Engineer: A cysteine sits in a loop at this binding site, between a phenylalanine and an aspartate. The target is a lipocalin-like domain-containing protein from Rhodobacterales: MAIRSGGTDQPTAGSLTGSWTGRYDYANPADGEPVAFDAVLTQTGPTLRGETVETNTFCDSAGDTLMAVLSGTRRGGSVRFLKTYTDFDTNSRPTYEGEVNATATRITGRWYFPDAPHVHGTFLMARTRSAAVRRPAEAAAVIDA

The starting minibinder is: MTLEQVRRLAPELAADPGDMEILGEIFERVAENDVDDELQRELTRETIERLFDNGANAKVIFIAMMMLDMAIAEERQRRQ

Predicted starting complex, target first:
Amino acid sequence: MAIRSGGTDQPTAGSLTGSWTGRYDYANPADGEPVAFDAVLTQTGPTLRGETVETNTFCDSAGDTLMAVLSGTRRGGSVRFLKTYTDFDTNSRPTYEGEVNATATRITGRWYFPDAPHVHGTFLMARTRSAAVRRPAEAAAVIDA
Amino acid sequence: MTLEQVRRLAPELAADPGDMEILGEIFERVAENDVDDELQRELTRETIERLFDNGANAKVIFIAMMMLDMAIAEERQRRQ
Repeated sequence: MAIRSGGTDQPTAGSLTGSWTGRYDYANPADGEPVAFDAVLTQTGPTLRGETVETNTFCDSAGDTLMAVLSGTRRGGSVRFLKTYTDFDTNSRPTYEGEVNATATRITGRWYFPDAPHVHGTFLMARTRSAAVRRPAEAAAVIDA
Repeated sequence: MTLEQVRRLAPELAADPGDMEILGEIFERVAENDVDDELQRELTRETIERLFDNGANAKVIFIAMMMLDMAIAEERQRRQ
């Protein structure tokens, strides 16, 4: 009887592929309000990719939402990815590091800039139900609940 | 990207005159130089340091990093 050695864990801790809702927070809450986002993740082996849509809290030029792409890796219960906003031509890319719960239904962690240690905070993500029945604001509420 | 644009687009960054003075000095250096990747890293580091030293919070610094990147990208396009 062969027990699977290392690698990807258990079925409920399976692929992160799918629809997610989340939010990120500043480490000091006085620095800014939490920002809700929706994400679609695709996991291929250890590789994570994704796309996000979030409330635009930065500036008035891009309309009500900002979009980003995620690129990174999953190793067991840990994930690490870079977030690149596509609305700006920017090299300023926050790093997200997080832990996946046993059922692969939640990811929690921190975001930061390697070269700007004072710019950091936390994030959490949870699986969404059907995207057809949810709006971004409701997604954020589900995460909080 | 100009300071007038920053003031209009990013009011939280524009709220502190000291932060805007710092950004203005950095933007002048962007306009006066052919900014390669090494200089961009140096300008970014300087911007973060000076804004932090002037009391800017994390969100303001994040916004400033993005505004600086856009200013550099626009200048690179103008020079091409």

Analyst: Every structure and outcome here reflects a computer model's view of the interface, not a laboratory measurement.

Engineer: If the binder carries Asp69 to Ser, in helix 5, does binding get stronger?

Analyst: No, predicted binding stays about the same, so the start remains the baseline. Aspartate hydrogen-bonds to the target's Thr90, Asn91 and Ser92, while serine only rests against Thr90. Those bonds seem dispensable when the replacement is small.

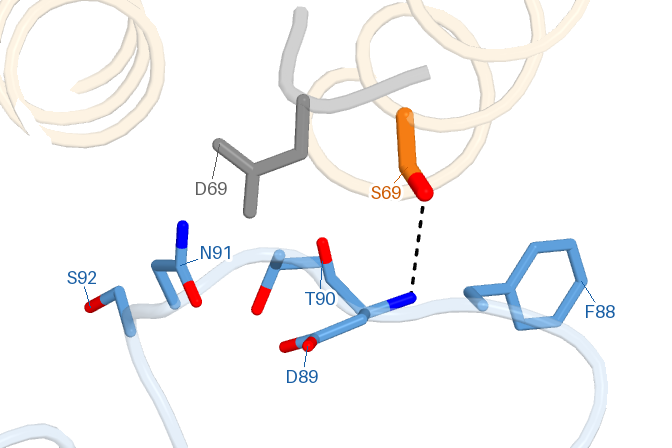
Binder Asp69 to Ser, with the old side chain gray, the new one orange, and target residues Phe88 through Ser92 blue. These views use one predicted model apiece and draw its polar contacts as dashes; some don't hold up in repeat predictions, and the text doesn't count them.

Engineer: I need a binder at least as good as the baseline. Does Leu9 to Asp, in helix 1, clear that bar?

Analyst: Yes, it is predicted to surpass it by far, and becomes the baseline. Aspartate keeps leucine's backbone hydrogen bond to the target's Asp60 and its contact with Ser61, adding a hydrogen bond to Ser61 and contact with Cys59. A short polar side chain probably suits that serine better than a greasy one.

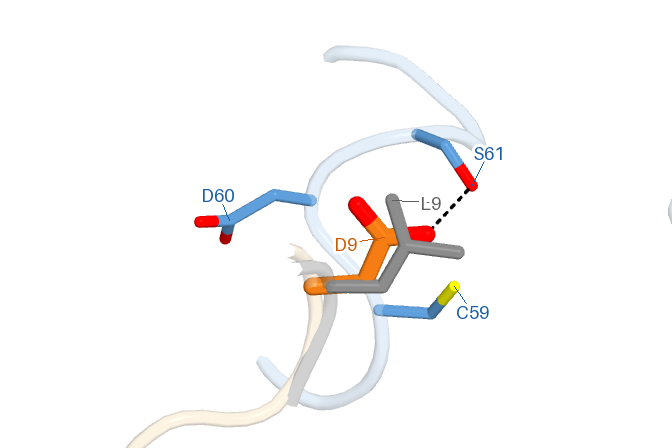
Binder Leu9 to Asp beside target Cys59, Asp60 and Ser61.

Engineer: Evaluate the effect of Met65 to Leu, in helix 5, on affinity.

Analyst: Predicted affinity decreases sharply. Methionine reaches the target's Ser92, Phe113 and Ala116, but leucine touches only Phe113. The shorter, branched chain probably cannot span that surface.

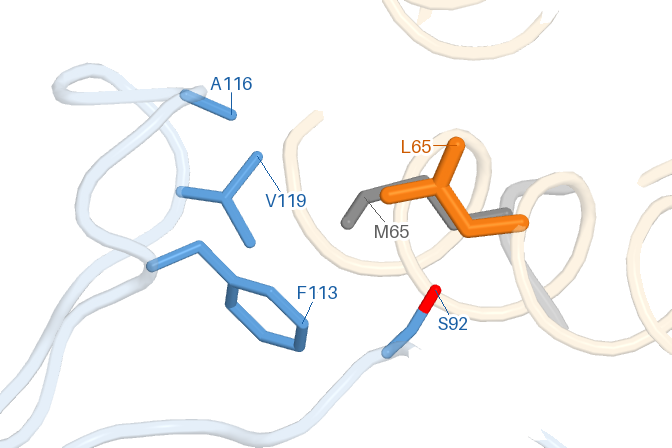
Binder Met65 to Leu with target Ser92, Phe113, Ala116 and Val119.

Engineer: Is the variant with Ala73 to Leu, further along that helix, going to bind worse?

Analyst: Yes, it is expected to bind worse. Both residues lie against the target's Asp89, so the contacts offer little explanation. Extra hydrocarbon may be unwelcome beside a carboxylate.

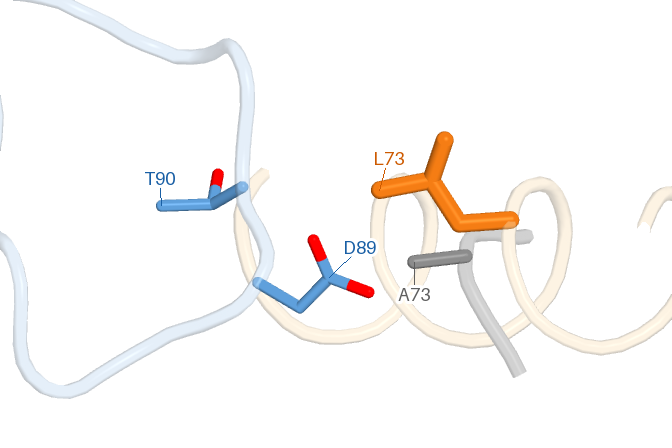
Binder Ala73 to Leu near target Asp89 and Thr90.

Engineer: Does Arg8 to Glu, in helix 1, help or hurt?

Analyst: Neither, in the prediction, and the baseline stands. Either side chain only grazes the target's Asp60, which may be why reversing the charge matters so little.

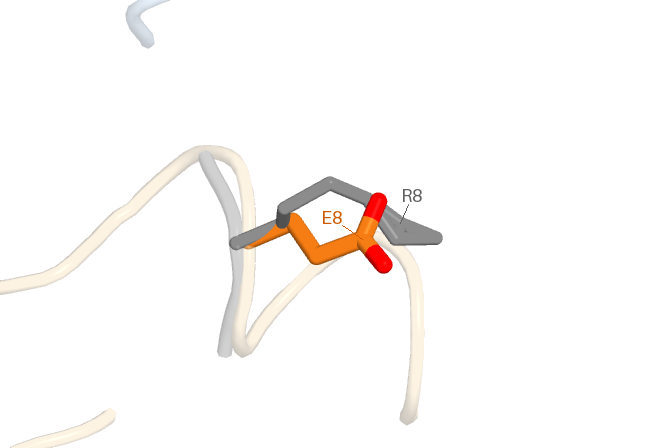
Binder Arg8 to Glu, with no target residue close enough to draw.

Engineer: With Ile61 to Phe in helix 5, does binding get stronger?

Analyst: No, it is predicted to weaken greatly. Isoleucine sits against the target's Val119, whereas the variant cannot be placed reliably. The ring may be too bulky, but there are no dependable new contacts to confirm that.

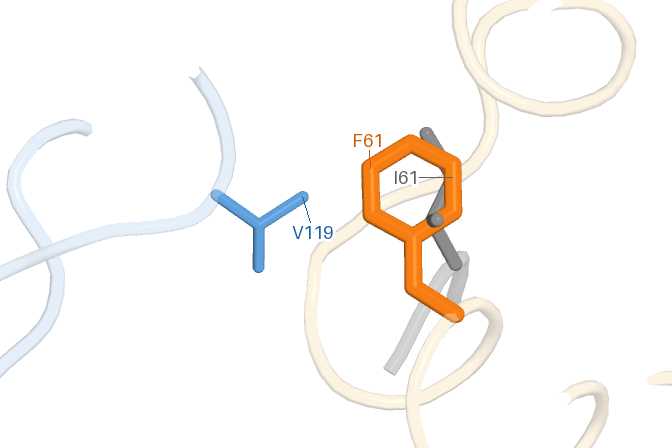
Binder Ile61 to Phe beside target Val119.

Engineer: Does Asp69 to Gln at least match the baseline?

Analyst: No, its predicted binding falls far short. Glutamine touches the target's Thr90 but loses the hydrogen bonds to that loop. Serine loses them too without penalty, so the likelier problem is fitting a longer side chain there.

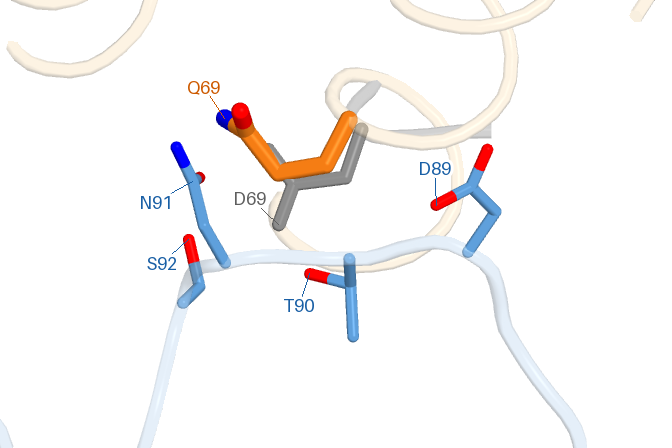
Binder Asp69 to Gln with target Asp89, Thr90, Asn91 and Ser92.

Engineer: What does Gln40 to Phe, in helix 4, do to affinity?

Analyst: Computed affinity decreases. In this baseline glutamine only brushes the target's Asn91, as does phenylalanine, so the contacts leave the loss unexplained.

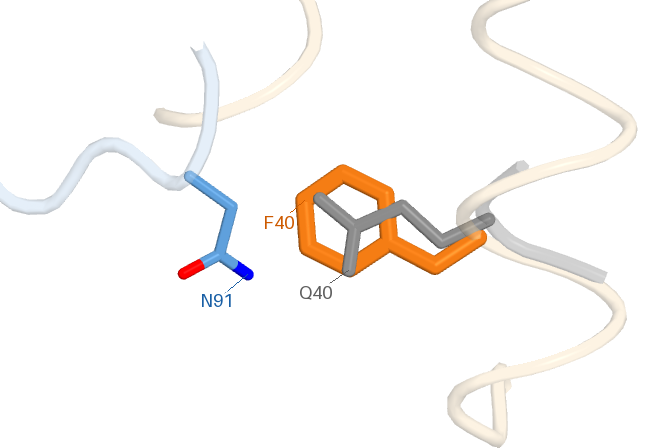
Binder Gln40 to Phe near target Asn91.

Engineer: Is Asn57 to Tyr, in the loop before helix 5, going to make binding worse?

Analyst: Yes, far worse in the prediction. Asparagine nestles against the target's Asp31, while the tyrosine variant has no trustworthy bound arrangement. A large ring might crowd this spot or disturb the binder's loop.

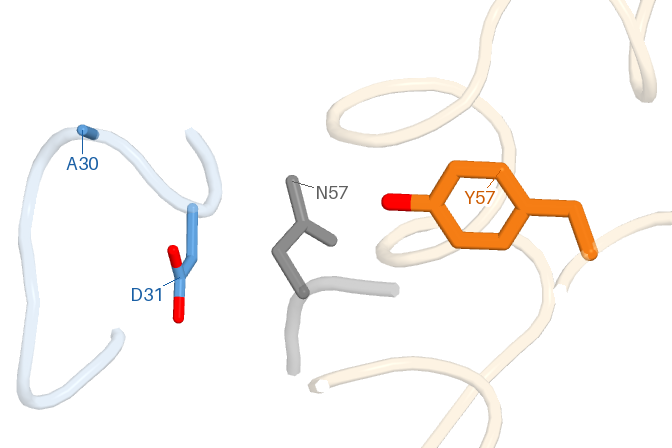
Binder Asn57 to Tyr, laid onto the earlier design's pose, near target Ala30 and Asp31.

Engineer: Take Phe52 to Ser in helix 4, with Ala58 to His and Met66 to His in helix 5. Does that help or hurt?

Analyst: It badly hurts predicted binding. In the baseline, Phe52 meets the target's His118, Ala58 hydrogen-bonds through its backbone to the target's Asp31, and Met66 lies against the target's Phe58 and Phe88. The variant's placement is uncertain. Making these side chains polar plausibly spoils the packing, but no single mutation can be blamed.

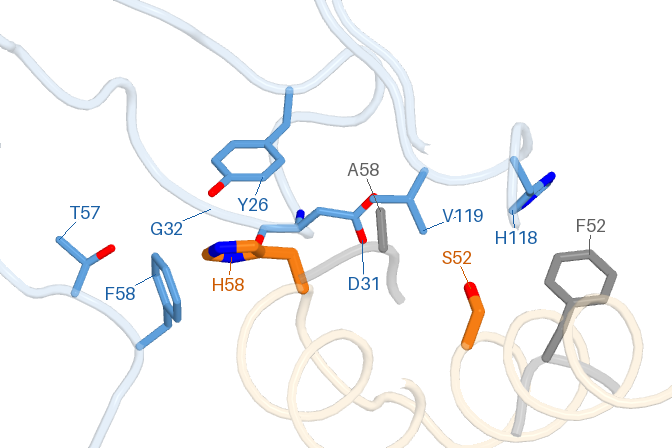
Binder Ala58 to His and Phe52 to Ser, with target residues including Tyr26, Asp31, His118 and Val119.

Engineer: If the binder carries Ile48 to Ala, in helix 4, does binding get stronger?

Analyst: Yes, it is predicted to strengthen, and this becomes the baseline. Alanine still touches the target's Ala116, and the binder's Arg45 gains a salt bridge with the target's Asp115. Trimming the side chain may let those charges approach each other.

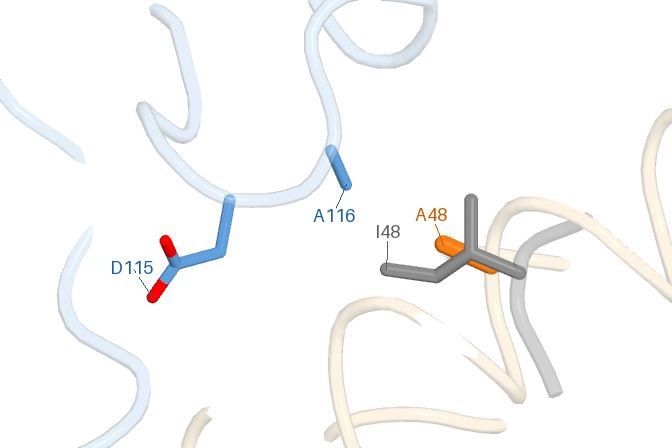
Binder Ile48 to Ala beside target Asp115 and Ala116.

Engineer: I need to equal that baseline. Does Lys59 to Phe, in helix 5, clear the bar?

Analyst: No, its modelled binding falls far short. Phenylalanine keeps lysine's contacts with the target's Tyr26 and Thr57, but the binder's Asp9 loses its backbone hydrogen bond to the target's Asp60. The rigid ring may shift how the binder sits.

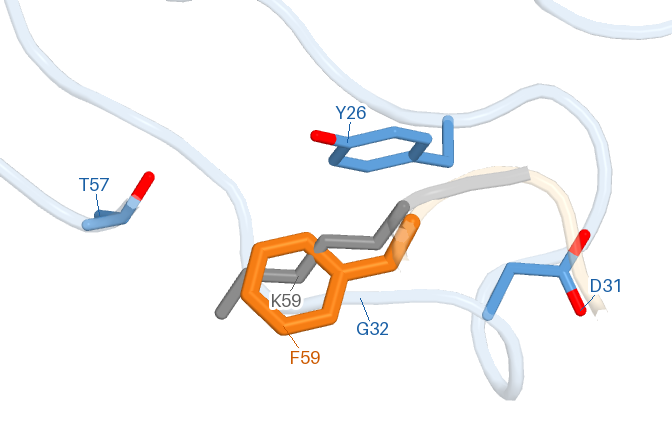
Binder Lys59 to Phe with target Tyr26, Asp31, Gly32 and Thr57.

Engineer: Evaluate Lys59 to Ile.

Analyst: Predicted affinity decreases sharply. Isoleucine keeps the target's Tyr26 and trades Thr57 for Phe58, while the binder's Asp9 loses its hydrogen bonds to the target's Asp60 and Ser61. Both replacements suggest that lysine's flexibility or charge helps seat the binder.

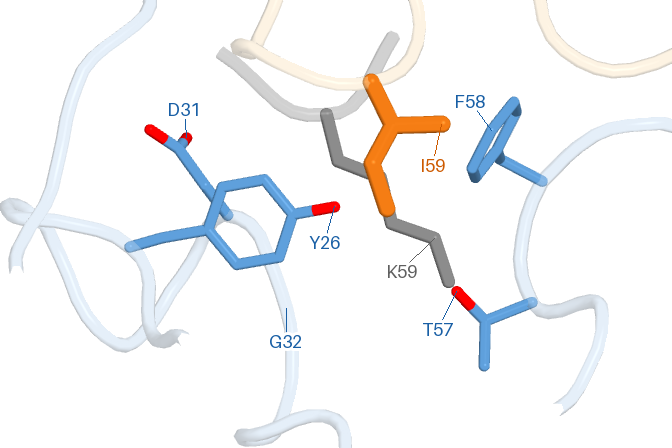
Binder Lys59 to Ile with target residues including Tyr26, Thr57 and Phe58.

Engineer: Is a variant with Phe62 to Val, Met67 to Phe and Gln77 to Arg, all in helix 5, going to bind worse?

Analyst: No, it is predicted to bind better, and all three enter the baseline. Val62 keeps the target's Phe58 and Phe113 but gives up Tyr26, Tyr85, Trp111 and Val119. Phe67 meets the target's Cys59, as methionine does. Arg77 forms a salt bridge with the target's Asp89, where glutamine has no lasting partner. That pairing may offset the lost packing, though no mutation's share is isolated.

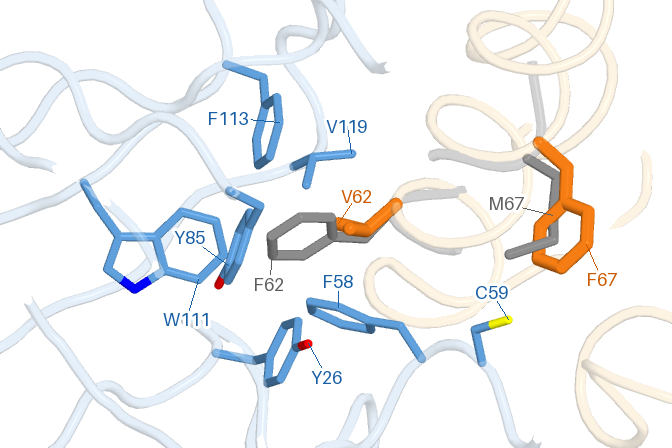
Binder Phe62 to Val and Met67 to Phe, with target residues including Phe58, Cys59, Trp111 and Phe113.

Engineer: Does Arg41 to His in helix 4, together with Asp69 to Asn and Met70 to Arg in helix 5, help or hurt?

Analyst: It hurts predicted binding. His41 replaces a salt bridge to the target's Asp115 with a hydrogen bond. Asn69 touches the target's Thr90 but loses aspartate's hydrogen bonds, and Arg70 puts a charged residue in methionine's place against the target's Phe88. Any could contribute, although Ser69 cautions against blaming the missing hydrogen bonds alone.

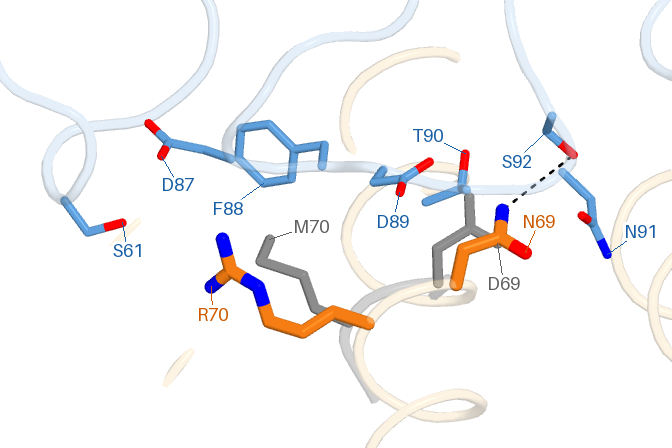
Binder Asp69 to Asn and Met70 to Arg, with target residues including Phe88, Thr90 and Ser92.

Engineer: With Arg45 to Glu in helix 4, does binding get stronger?

Analyst: No, it is predicted to weaken instead. Arginine's salt bridge with the target's Asp115 gives way to neighbouring negative charges, which probably repel.

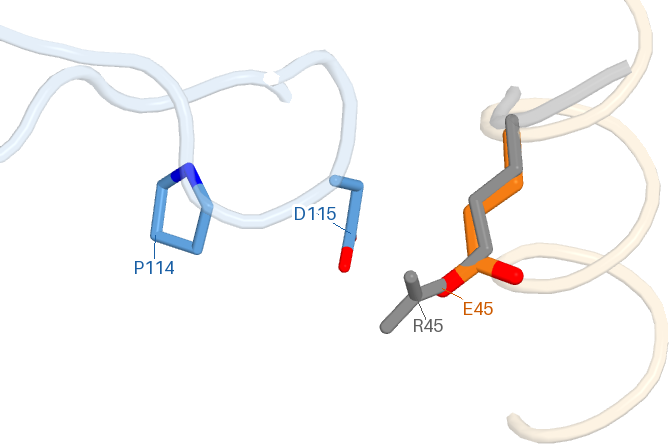
Binder Arg45 to Glu beside target Pro114 and Asp115.

Engineer: Which design comes out best overall?

Analyst: The one carrying Leu9 to Asp, Ile48 to Ala, Phe62 to Val, Met67 to Phe and Gln77 to Arg. It is predicted to bind far better than the start, with a confidently modelled interface. Its sequence is: MTLEQVRRDAPELAADPGDMEILGEIFERVAENDVDDELQRELTRETAERLFDNGANAKVIVIAMMFLDMAIAEERRRRQ

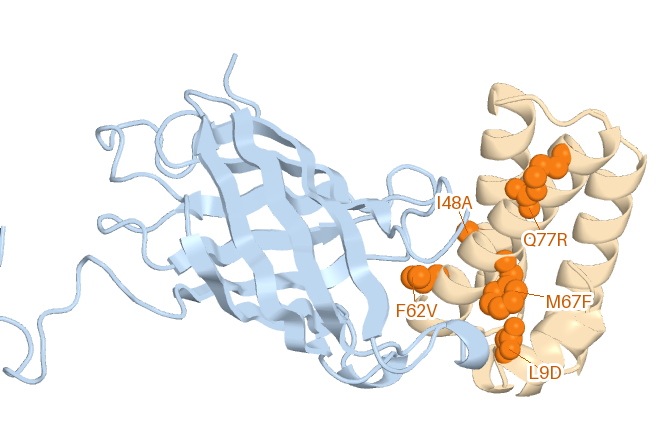
The whole final complex, with the target pale blue, the binder pale orange, and side chains that differ from the start as orange spheres.

Engineer: What does this target want from a binder?

Analyst: The predictions favor a hydrophobic face on helix 5, where Ile61, Val62, Ile63, Met65, Met66, Phe67 and Met70 cover the target's Phe58, Cys59, Phe88, Phe113 and Val119. Around it, they favor polar partners: Asp9 for the target's Ser61, Arg45 for its Asp115 and, on evidence from combined mutations only, Arg41 for Asp115 and Arg77 for Asp89. Binder position 48 does better small, 59 as lysine and 65 as methionine, while 69 accepts aspartate or serine.

They disfavor aromatic rings at binder positions 40, 57, 59 and 61, isoleucine at 59, leucine at 65 or 73, glutamine at 69, and a negative charge facing the target's Asp115.